# Mutations in a minibinder against Arp2/3 complex subunit 5

The target was actin-related protein 2/3 complex subunit 5 from Basidiomycota, part of the assembly that nucleates branched actin filaments. All structures and outcomes described here were computed, and none was confirmed by experiment.

Target sequence: MDSAYRKIDIDLYDQDALKEDELYEHDPRSAEEMLSDAQSKTQQARSLLARADVPAVLQLLLTSPPYGPPSPTLQKAQSLILSTIIETLSTTRTSDIPSILSNLNSDQLDWLMKYIYKSMSLITMDSNTPSAVLLNWHEKLTELSGTGSIVRVMTDRRRA

Starting design, an 89-residue minibinder: VKKEIKKLEKLLKELAKYDPNAEIFLKMFKSDVKVLTKAGASDKELKANIKKHLRIISANVKNQAKASDSPAAKAALALLKKYLRHHHH

This is the structural model for those sequences.
Amino acid sequence: MDSAYRKIDIDLYDQDALKEDELYEHDPRSAEEMLSDAQSKTQQARSLLARADVPAVLQLLLTSPPYGPPSPTLQKAQSLILSTIIETLSTTRTSDIPSILSNLNSDQLDWLMKYIYKSMSLITMDSNTPSAVLLNWHEKLTELSGTGSIVRVMTDRRRA
Amino acid sequence: VKKEIKKLEKLLKELAKYDPNAEIFLKMFKSDVKVLTKAGASDKELKANIKKHLRIISANVKNQAKASDSPAAKAALALLKKYLRHHHH
Repeated sequence: MDSAYRKIDIDLYDQDALKEDELYEHDPRSAEEMLSDAQSKTQQARSLLARADVPAVLQLLLTSPPYGPPSPTLQKAQSLILSTIIETLSTTRTSDIPSILSNLNSDQLDWLMKYIYKSMSLITMDSNTPSAVLLNWHEKLTELSGTGSIVRVMTDRRRA
Repeated sequence: VKKEIKKLEKLLKELAKYDPNAEIFLKMFKSDVKVLTKAGASDKELKANIKKHLRIISANVKNQAKASDSPAAKAALALLKKYLRHHHH
């Protein structure tokens, strides 16, 4: 059935299989530890959001985010963090973005960029998060971090 | 690299006929290319960015087609498949 396609799939499969370690950096924490941490952080983040403390929310969520080889448990942890970050970005006035970003260190800014790109792959026509919000944050983030952040996010094996 | 950039921009413009979010994705891709070009990024870096954006768009279009039977989602998927046949990605 798909002989020509089988050849192409084999080449892609070999490349992916041989480069698994190149694709994902390993966190010493277990996936279960990362999920527990994500659950705690998202609960704390909701309290901080209720007080409109967006810098604290982002500092909390962007410190030691979950990463590693894919598993259902890790993916749950990553989804919790992603959805909370997107909610936070969606509730923030555009005029506040530069001030909020000034509270984040270089590693946190790079993680935020990773989450913006990841969210673009998941957003739907009926999503609660309009894509214009992601564009606003991406523009301000690029102004602050420059090209280095874009390149680092493209090549970093710690993936959202 | 310039030809590849223009081809992805065209894909995003065509996708925008079915999903307004594609216009935003187009603007974000253009912004990345502008920033990278201004900084003197290599062809390799530009191609990596093109590949990243194509992966994002492909995942988005496929996810929407899985979530919905709408004619718009199906048309976007067909457009993506036609594009991928011409690009060998």

The starting design lay against the target mainly through its second and third helices. On helix 2, Ile24, Phe25 and Met28 covered a hydrophobic patch that included target Met120, Ile123 and Leu135. Binder Asp32 hydrogen-bonded to target Tyr117 and His138, while Val35, Leu36 and Ala39 continued the binder's face toward target Thr147 and Ile150. On helix 3, Ile56 rested against target Tyr117, Met120 and Ser121. Farther along that helix, Asn60, Asn63 and Gln64 formed hydrogen bonds with the target backbone between Met120 and Met125, where a helix gave way to a loop.

1. Phe25Met+Glu45Gln ranked better than the starting design and became the running best. On helix 2, Phe25 had touched target Met120 and Ile123, whereas the slimmer, flexible methionine kept only Met120, and nearby binder Met28 gained a contact with target Tyr117. On helix 3, Glu45 had only grazed target Val151, but the glutamine settled against it. Binder Asn21 lost its hydrogen bond to the backbone of target Thr124, and binder Asn60 its packing against target Ser121. A neutral amide may have suited the nonpolar valine better than a charge did, or methionine may have eased the fit of helix 2. Neither mutation was tried alone, and both were carried forward.

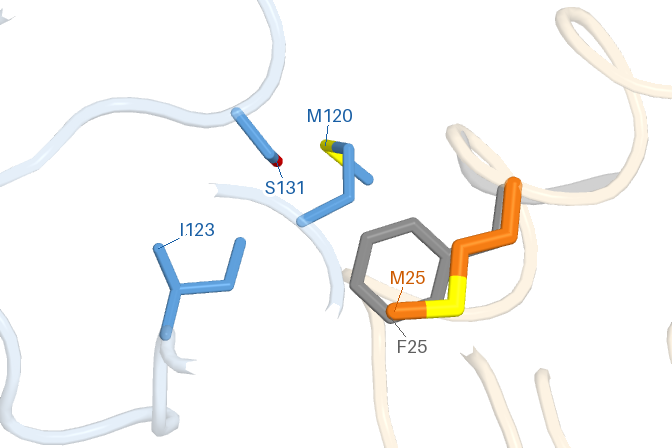
Phe25Met beside target Met120, Ile123 and Ser131, with the old side chain in gray, the new one in orange and the target's residues in blue. These views use one predicted model apiece and draw its polar contacts as dashes; the text goes by what most predictions agree on, which may be fewer bonds.

2. Pro20Ser left predicted binding about the same and was not kept. Neither residue made lasting contact with the target from this position at the start of helix 2. Proline is usually tolerated in a helix's first turn, so there may have been little strain to relieve.

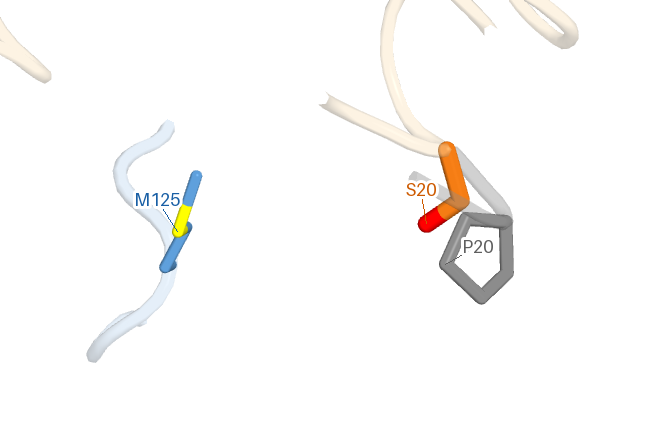
Pro20Ser shown with target Met125.

3. Asn21His ranked level with the running best. The asparagine, early in helix 2, had leaned on target Ile123 and hydrogen-bonded to Ser131. Histidine did the same, while also packing against Ser131 and bonding to the backbone of target Thr124. Elsewhere, binder Asn60 gained a backbone hydrogen bond with target Ser121, and binder Ala72 met target Met125. These added contacts brought no evident benefit, and Asn21 stayed.

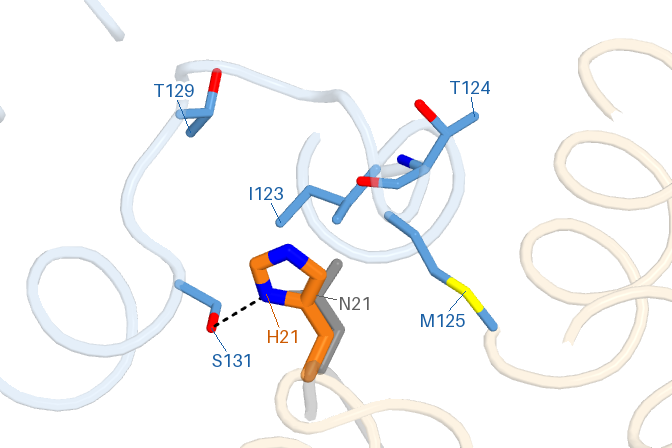
Asn21His among target Ile123, Thr124 and Ser131, with the old binder laid onto the new pose.

4. Asn60Met had a neutral predicted effect and was not adopted. From helix 3, the asparagine had hydrogen-bonded to the backbone of target Met120 and Ile123. Methionine merely brushed those residues and Ser121, and binder Gln64 stopped packing against target Thr124. Losing backbone hydrogen bonds would ordinarily carry a cost, and the contacts did not explain why this exchange was tolerated.

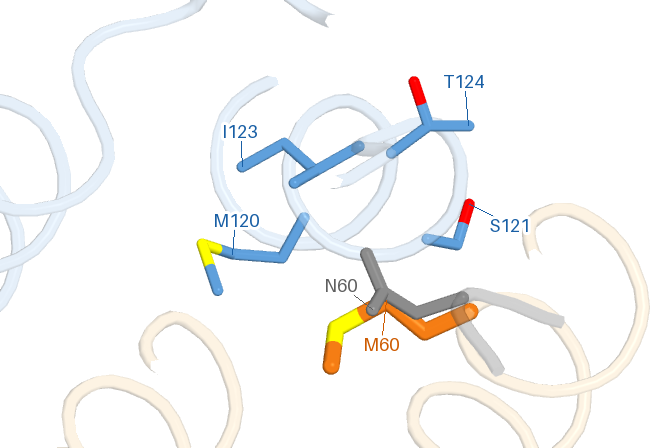
Asn60Met beside target Met120, Ser121, Ile123 and Thr124.

5. Asn60Glu was predicted to weaken binding greatly, so the asparagine remained. Glutamate lay against target Ile123 without the former hydrogen bonds to the backbone. Since methionine had lost those bonds harmlessly, their absence alone could not account for the drop. The likelier problem was charge: a carboxylate cannot donate hydrogen bonds to backbone carbonyls, is repelled by their oxygens and is costly to remove from water.

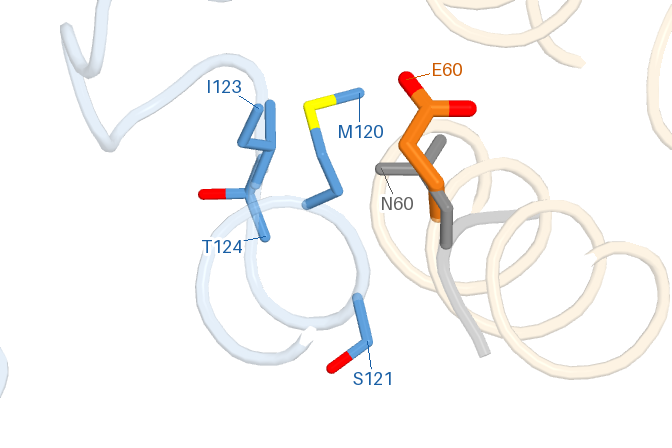
Asn60Glu beside target Met120, Ser121, Ile123 and Thr124.

6. Ala76Met was predicted to strengthen binding and joined the running best. The alanine on helix 4 had made no stable contact, but the longer methionine reached Met125 in the target loop. Binder Ala72 also met Met125, binder Asn21 recovered its bond to the backbone of target Thr124, and binder Asn60 again pressed against target Ser121. A flexible nonpolar side chain plausibly helped cover the target methionine and steady the binder around the loop.

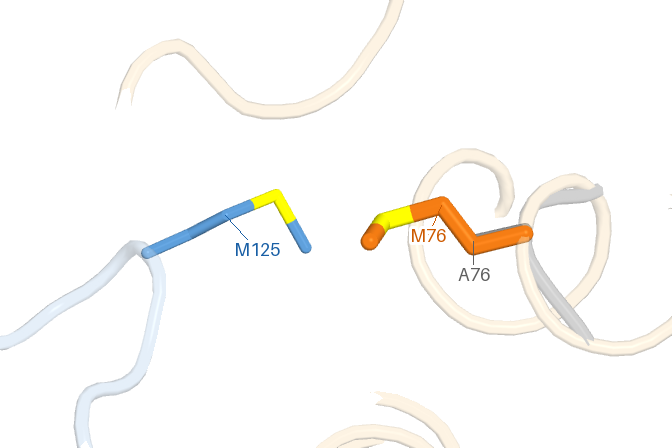
Ala76Met and target Met125, with the old binder superimposed on the new pose.

7. Ala39Val+His88Glu ranked worse, and both mutations were dropped. Valine on helix 2 touched target Thr147 just as alanine had, while position 88 in the binder's tail had no persistent partner before or after. Binder Met76, however, lost its contact with target Met125. The branched valine, less suited to a helix, may have shifted the binder, but an effect of the new charge could not be excluded.

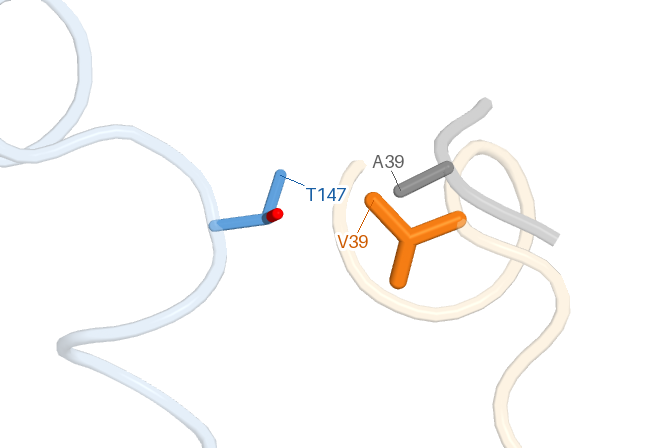
Ala39Val next to target Thr147.

8. For Lys52Leu the predicted effect was positive, and this mutant became the running best. The lysine on helix 3 had been lying against target Met154. Leucine instead met the ring of target Tyr117, while binder Ala48 took up contact with Met154. A compact hydrocarbon probably suited this largely nonpolar surface because it could pack there without drawing a charged group out of water.

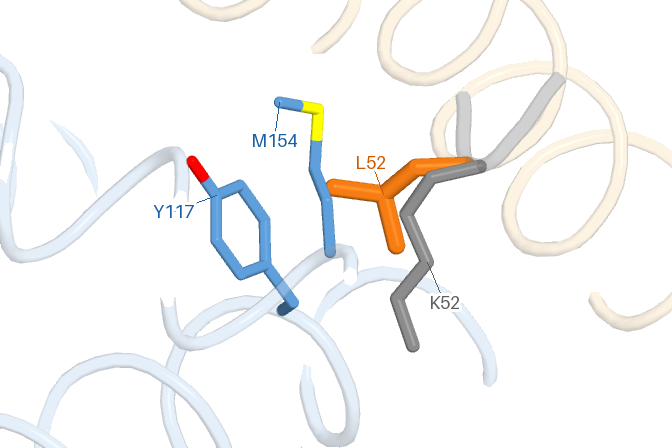
Lys52Leu with target Tyr117 and Met154.

9. Leu54Trp+His87Val made no appreciable difference to the ranking and was set aside. Leu54 on helix 3 had no regular target partner, and even the large tryptophan only skimmed target Tyr13. Position 87 in the tail stayed out of stable contact with either side chain. Both sites appeared peripheral to the interface.

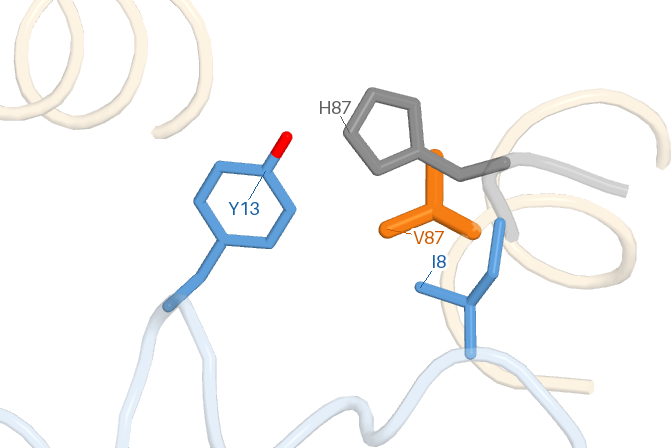
His87Val with target Ile8 and Tyr13, the old binder overlaid on the new pose.

10. With Leu84Met, predicted binding was essentially unchanged, and leucine was retained. Neither side chain engaged the target consistently from this site on helix 4. Exchanging one helix-friendly hydrophobic residue for another presumably disturbed little.

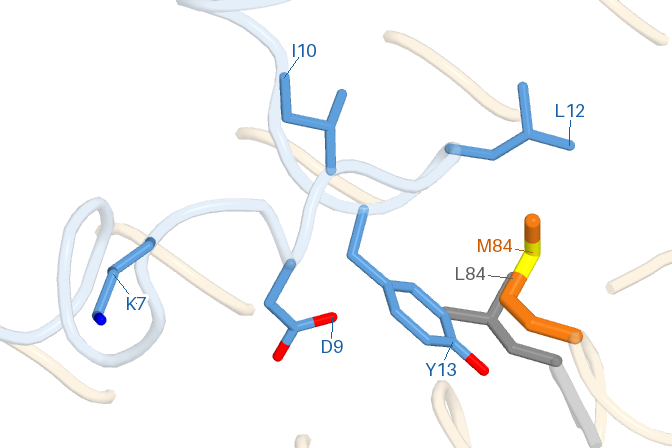
Leu84Met shown with target Lys7, Asp9, Ile10, Leu12 and Tyr13.

11. Ala48Glu+Asn49Tyr ranked far worse and was discarded. Both original residues on helix 3 had rested on target Met154. Glutamate kept only a glancing contact with it, while tyrosine lay against both Met154 and target Ile150. The losses spread across the interface, as binder Met28, Leu52 and Gln64 stopped packing against target Ile116, Tyr117 and Met125, respectively. A charge beside a nonpolar patch, a bulky ring wedging the helix outward, or both could have been responsible.

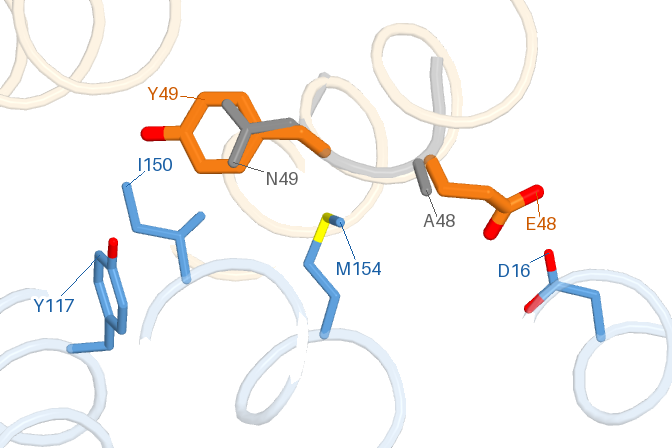
Ala48Glu+Asn49Tyr with target Tyr117, Ile150 and Met154, the old binder laid onto the new pose.

12. Arg55Leu+Ala73Arg was neutral in its predicted effect and was not carried forward. On helix 3, Arg55 had touched target Tyr13 while sitting near the like charge of target Arg159, and leucine did neither. On helix 4, Arg73 packed against target Met125, which alanine had hardly reached, and formed a salt bridge with target Asp126. Binder Gln64 meanwhile lost its packing against Met125. Gains and losses may have cancelled, and surface salt bridges often contribute little.

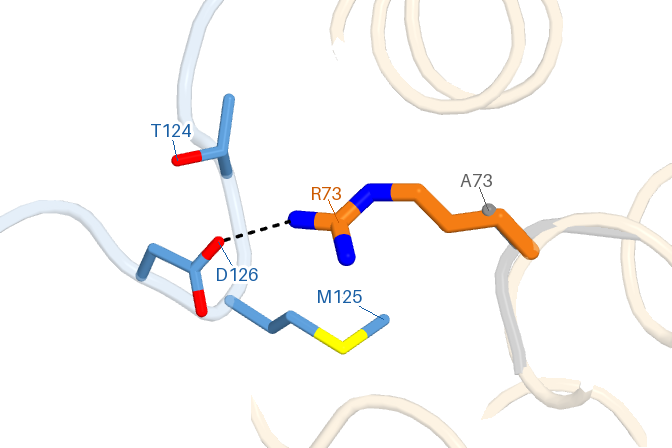
Ala73Arg beside target Thr124, Met125 and Asp126.

13. Asn60Leu had a negative predicted effect, leaving the running best as it was. Leucine gave up the hydrogen bonds to the target backbone and only grazed target Ile123. Binder Ala59 and Asn63 gained packing against target Ser121 and Thr124, but binder Asp19, Asn21 and Met28 lost their respective contacts with target Met125, Thr124 and Ile116. Because methionine had been tolerated here, albeit in an earlier running best, shape may have mattered more than lost polarity: branched leucine has fewer ways to fit beside the loop.

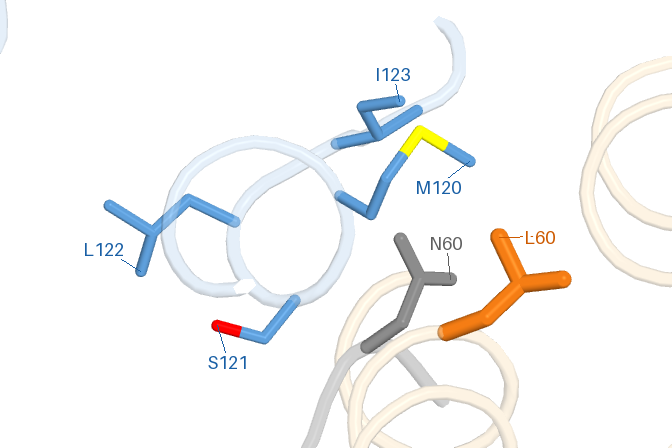
Asn60Leu beside target Met120, Ser121, Leu122 and Ile123.

14. His88Phe neither raised nor lowered the ranking appreciably, so histidine stayed. Phenylalanine gave the binder's tail a contact with target Tyr13 that histidine had lacked, while binder Gln64 lost its packing against target Met125. An aromatic contact from a presumably mobile tail may have gained too little to repay the cost of holding it still.

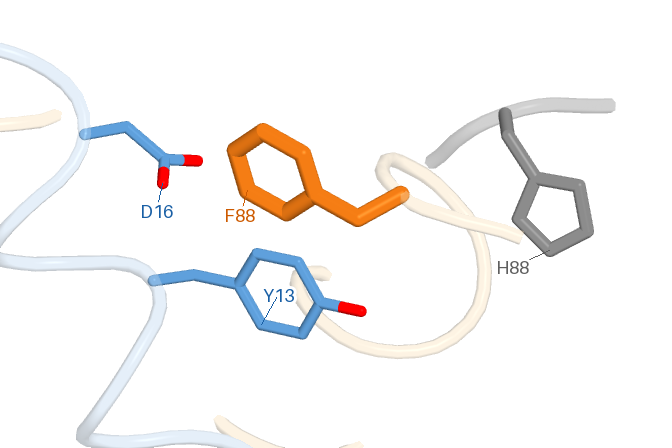
His88Phe with target Tyr13 and Asp16, the old binder superimposed on the new pose.

15. Arg55Asn ranked about even with the running best and was not kept. The shorter, neutral side chain removed both the charge near target Arg159 and the contact with target Tyr13. As with leucine at this position, relief of repulsion may have offset lost packing, or neither interaction mattered much.

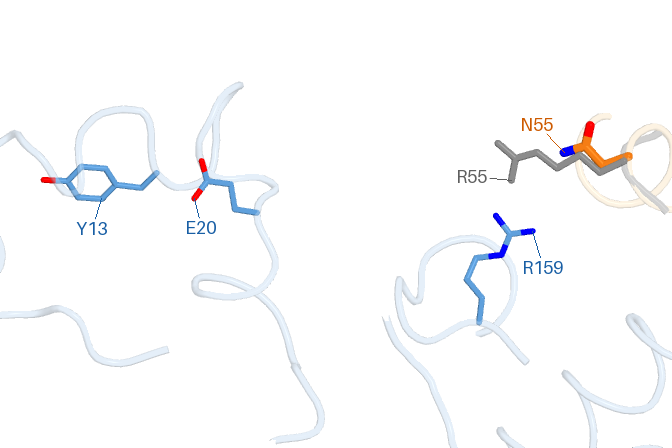
Arg55Asn among target Tyr13, Glu20 and Arg159.

16. Lys34Ala produced no real change in predicted binding, and lysine was retained. Although it sat on helix 2 next to the interface residue Val35, position 34 held no lasting target contact in either form. Its length and charge therefore seemed unimportant to the interface.

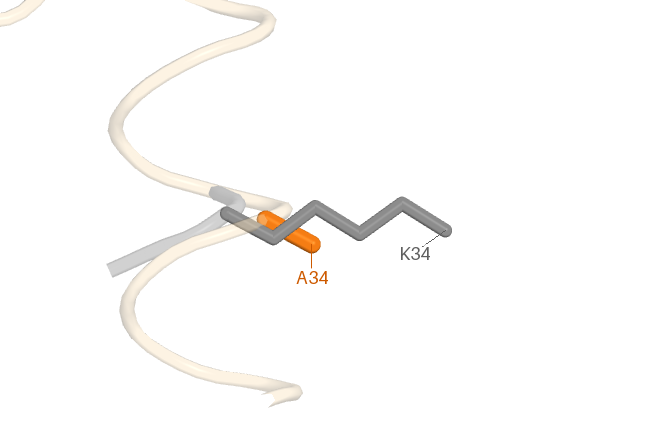
Lys34Ala, with no target residue close enough to be drawn.

17. Gln45Phe ranked alongside the running best and did not replace it. Glutamine on helix 3 was by then only brushing target Val151 and Met154, and phenylalanine packed against both. The ring was a reasonable match for these nonpolar residues, but binder Gln64 lost its packing against target Met125 at the other end of the helix, which may have offset any gain.

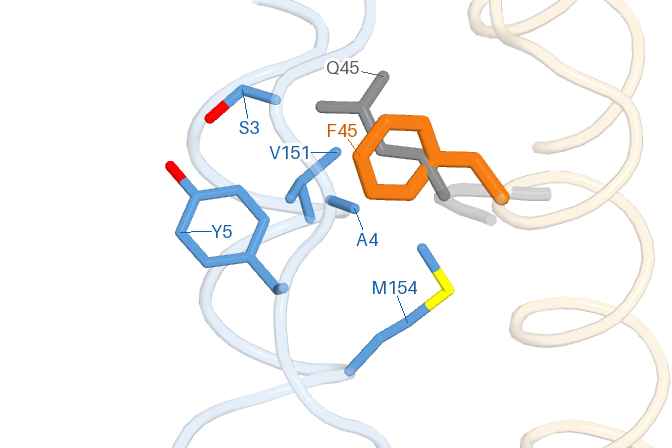
Gln45Phe with target Tyr5, Val151 and Met154.

The best design overall was mutant 8, which carried Phe25Met+Glu45Gln+Lys52Leu+Ala76Met. It ranked far better than the starting design, and its interface was predicted with confidence.

Final sequence: VKKEIKKLEKLLKELAKYDPNAEIMLKMFKSDVKVLTKAGASDKQLKANIKLHLRIISANVKNQAKASDSPAAKAMLALLKKYLRHHHH

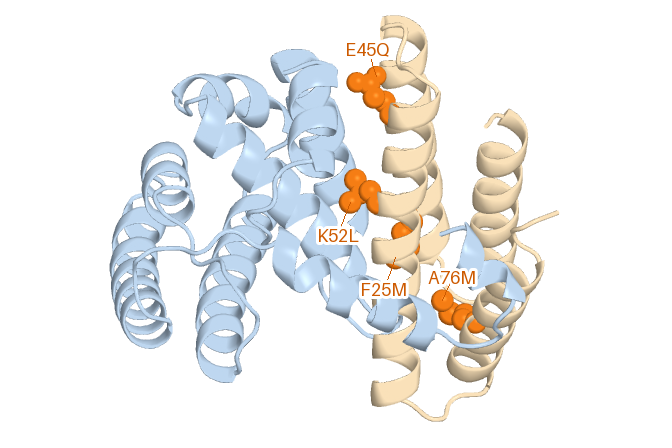
The whole final complex, with the target in pale blue, the binder in pale orange and the side chains that differ from the start as orange spheres.

Against this target, the predictions favored a nonpolar helical face with well-placed polar groups. Binder Ile24, Met25, Met28 and Ile56 gathered around target Met120, binder Val35, Leu36 and Ala39 covered the region of target Thr147 and Ile150, and binder Asp32 hydrogen-bonded to target Tyr117 and His138. Most of these positions were never varied, so their importance was inferred from the modelled contacts. The clearest gains came from hydrophobic side chains that fitted nearby surfaces: leucine at binder position 52 against target Tyr117, and methionine at 76 against target Met125. Binder Met25 and Gln45 were favored as a pair.

Along the target backbone from Met120 to Met125, the best design used the neutral amides of binder Asn21, Asn60, Asn63 and Gln64. Position 60 accepted asparagine or methionine, but the predictions argued against leucine and strongly against glutamate. They also favored keeping small, neutral Ala48 and Asn49 beside target Met154 over a glutamate and tyrosine pair, and avoiding Ala39Val+His88Glu. Extra contacts at the margins, such as those with target Tyr13 or Asp126, came with no predicted advantage.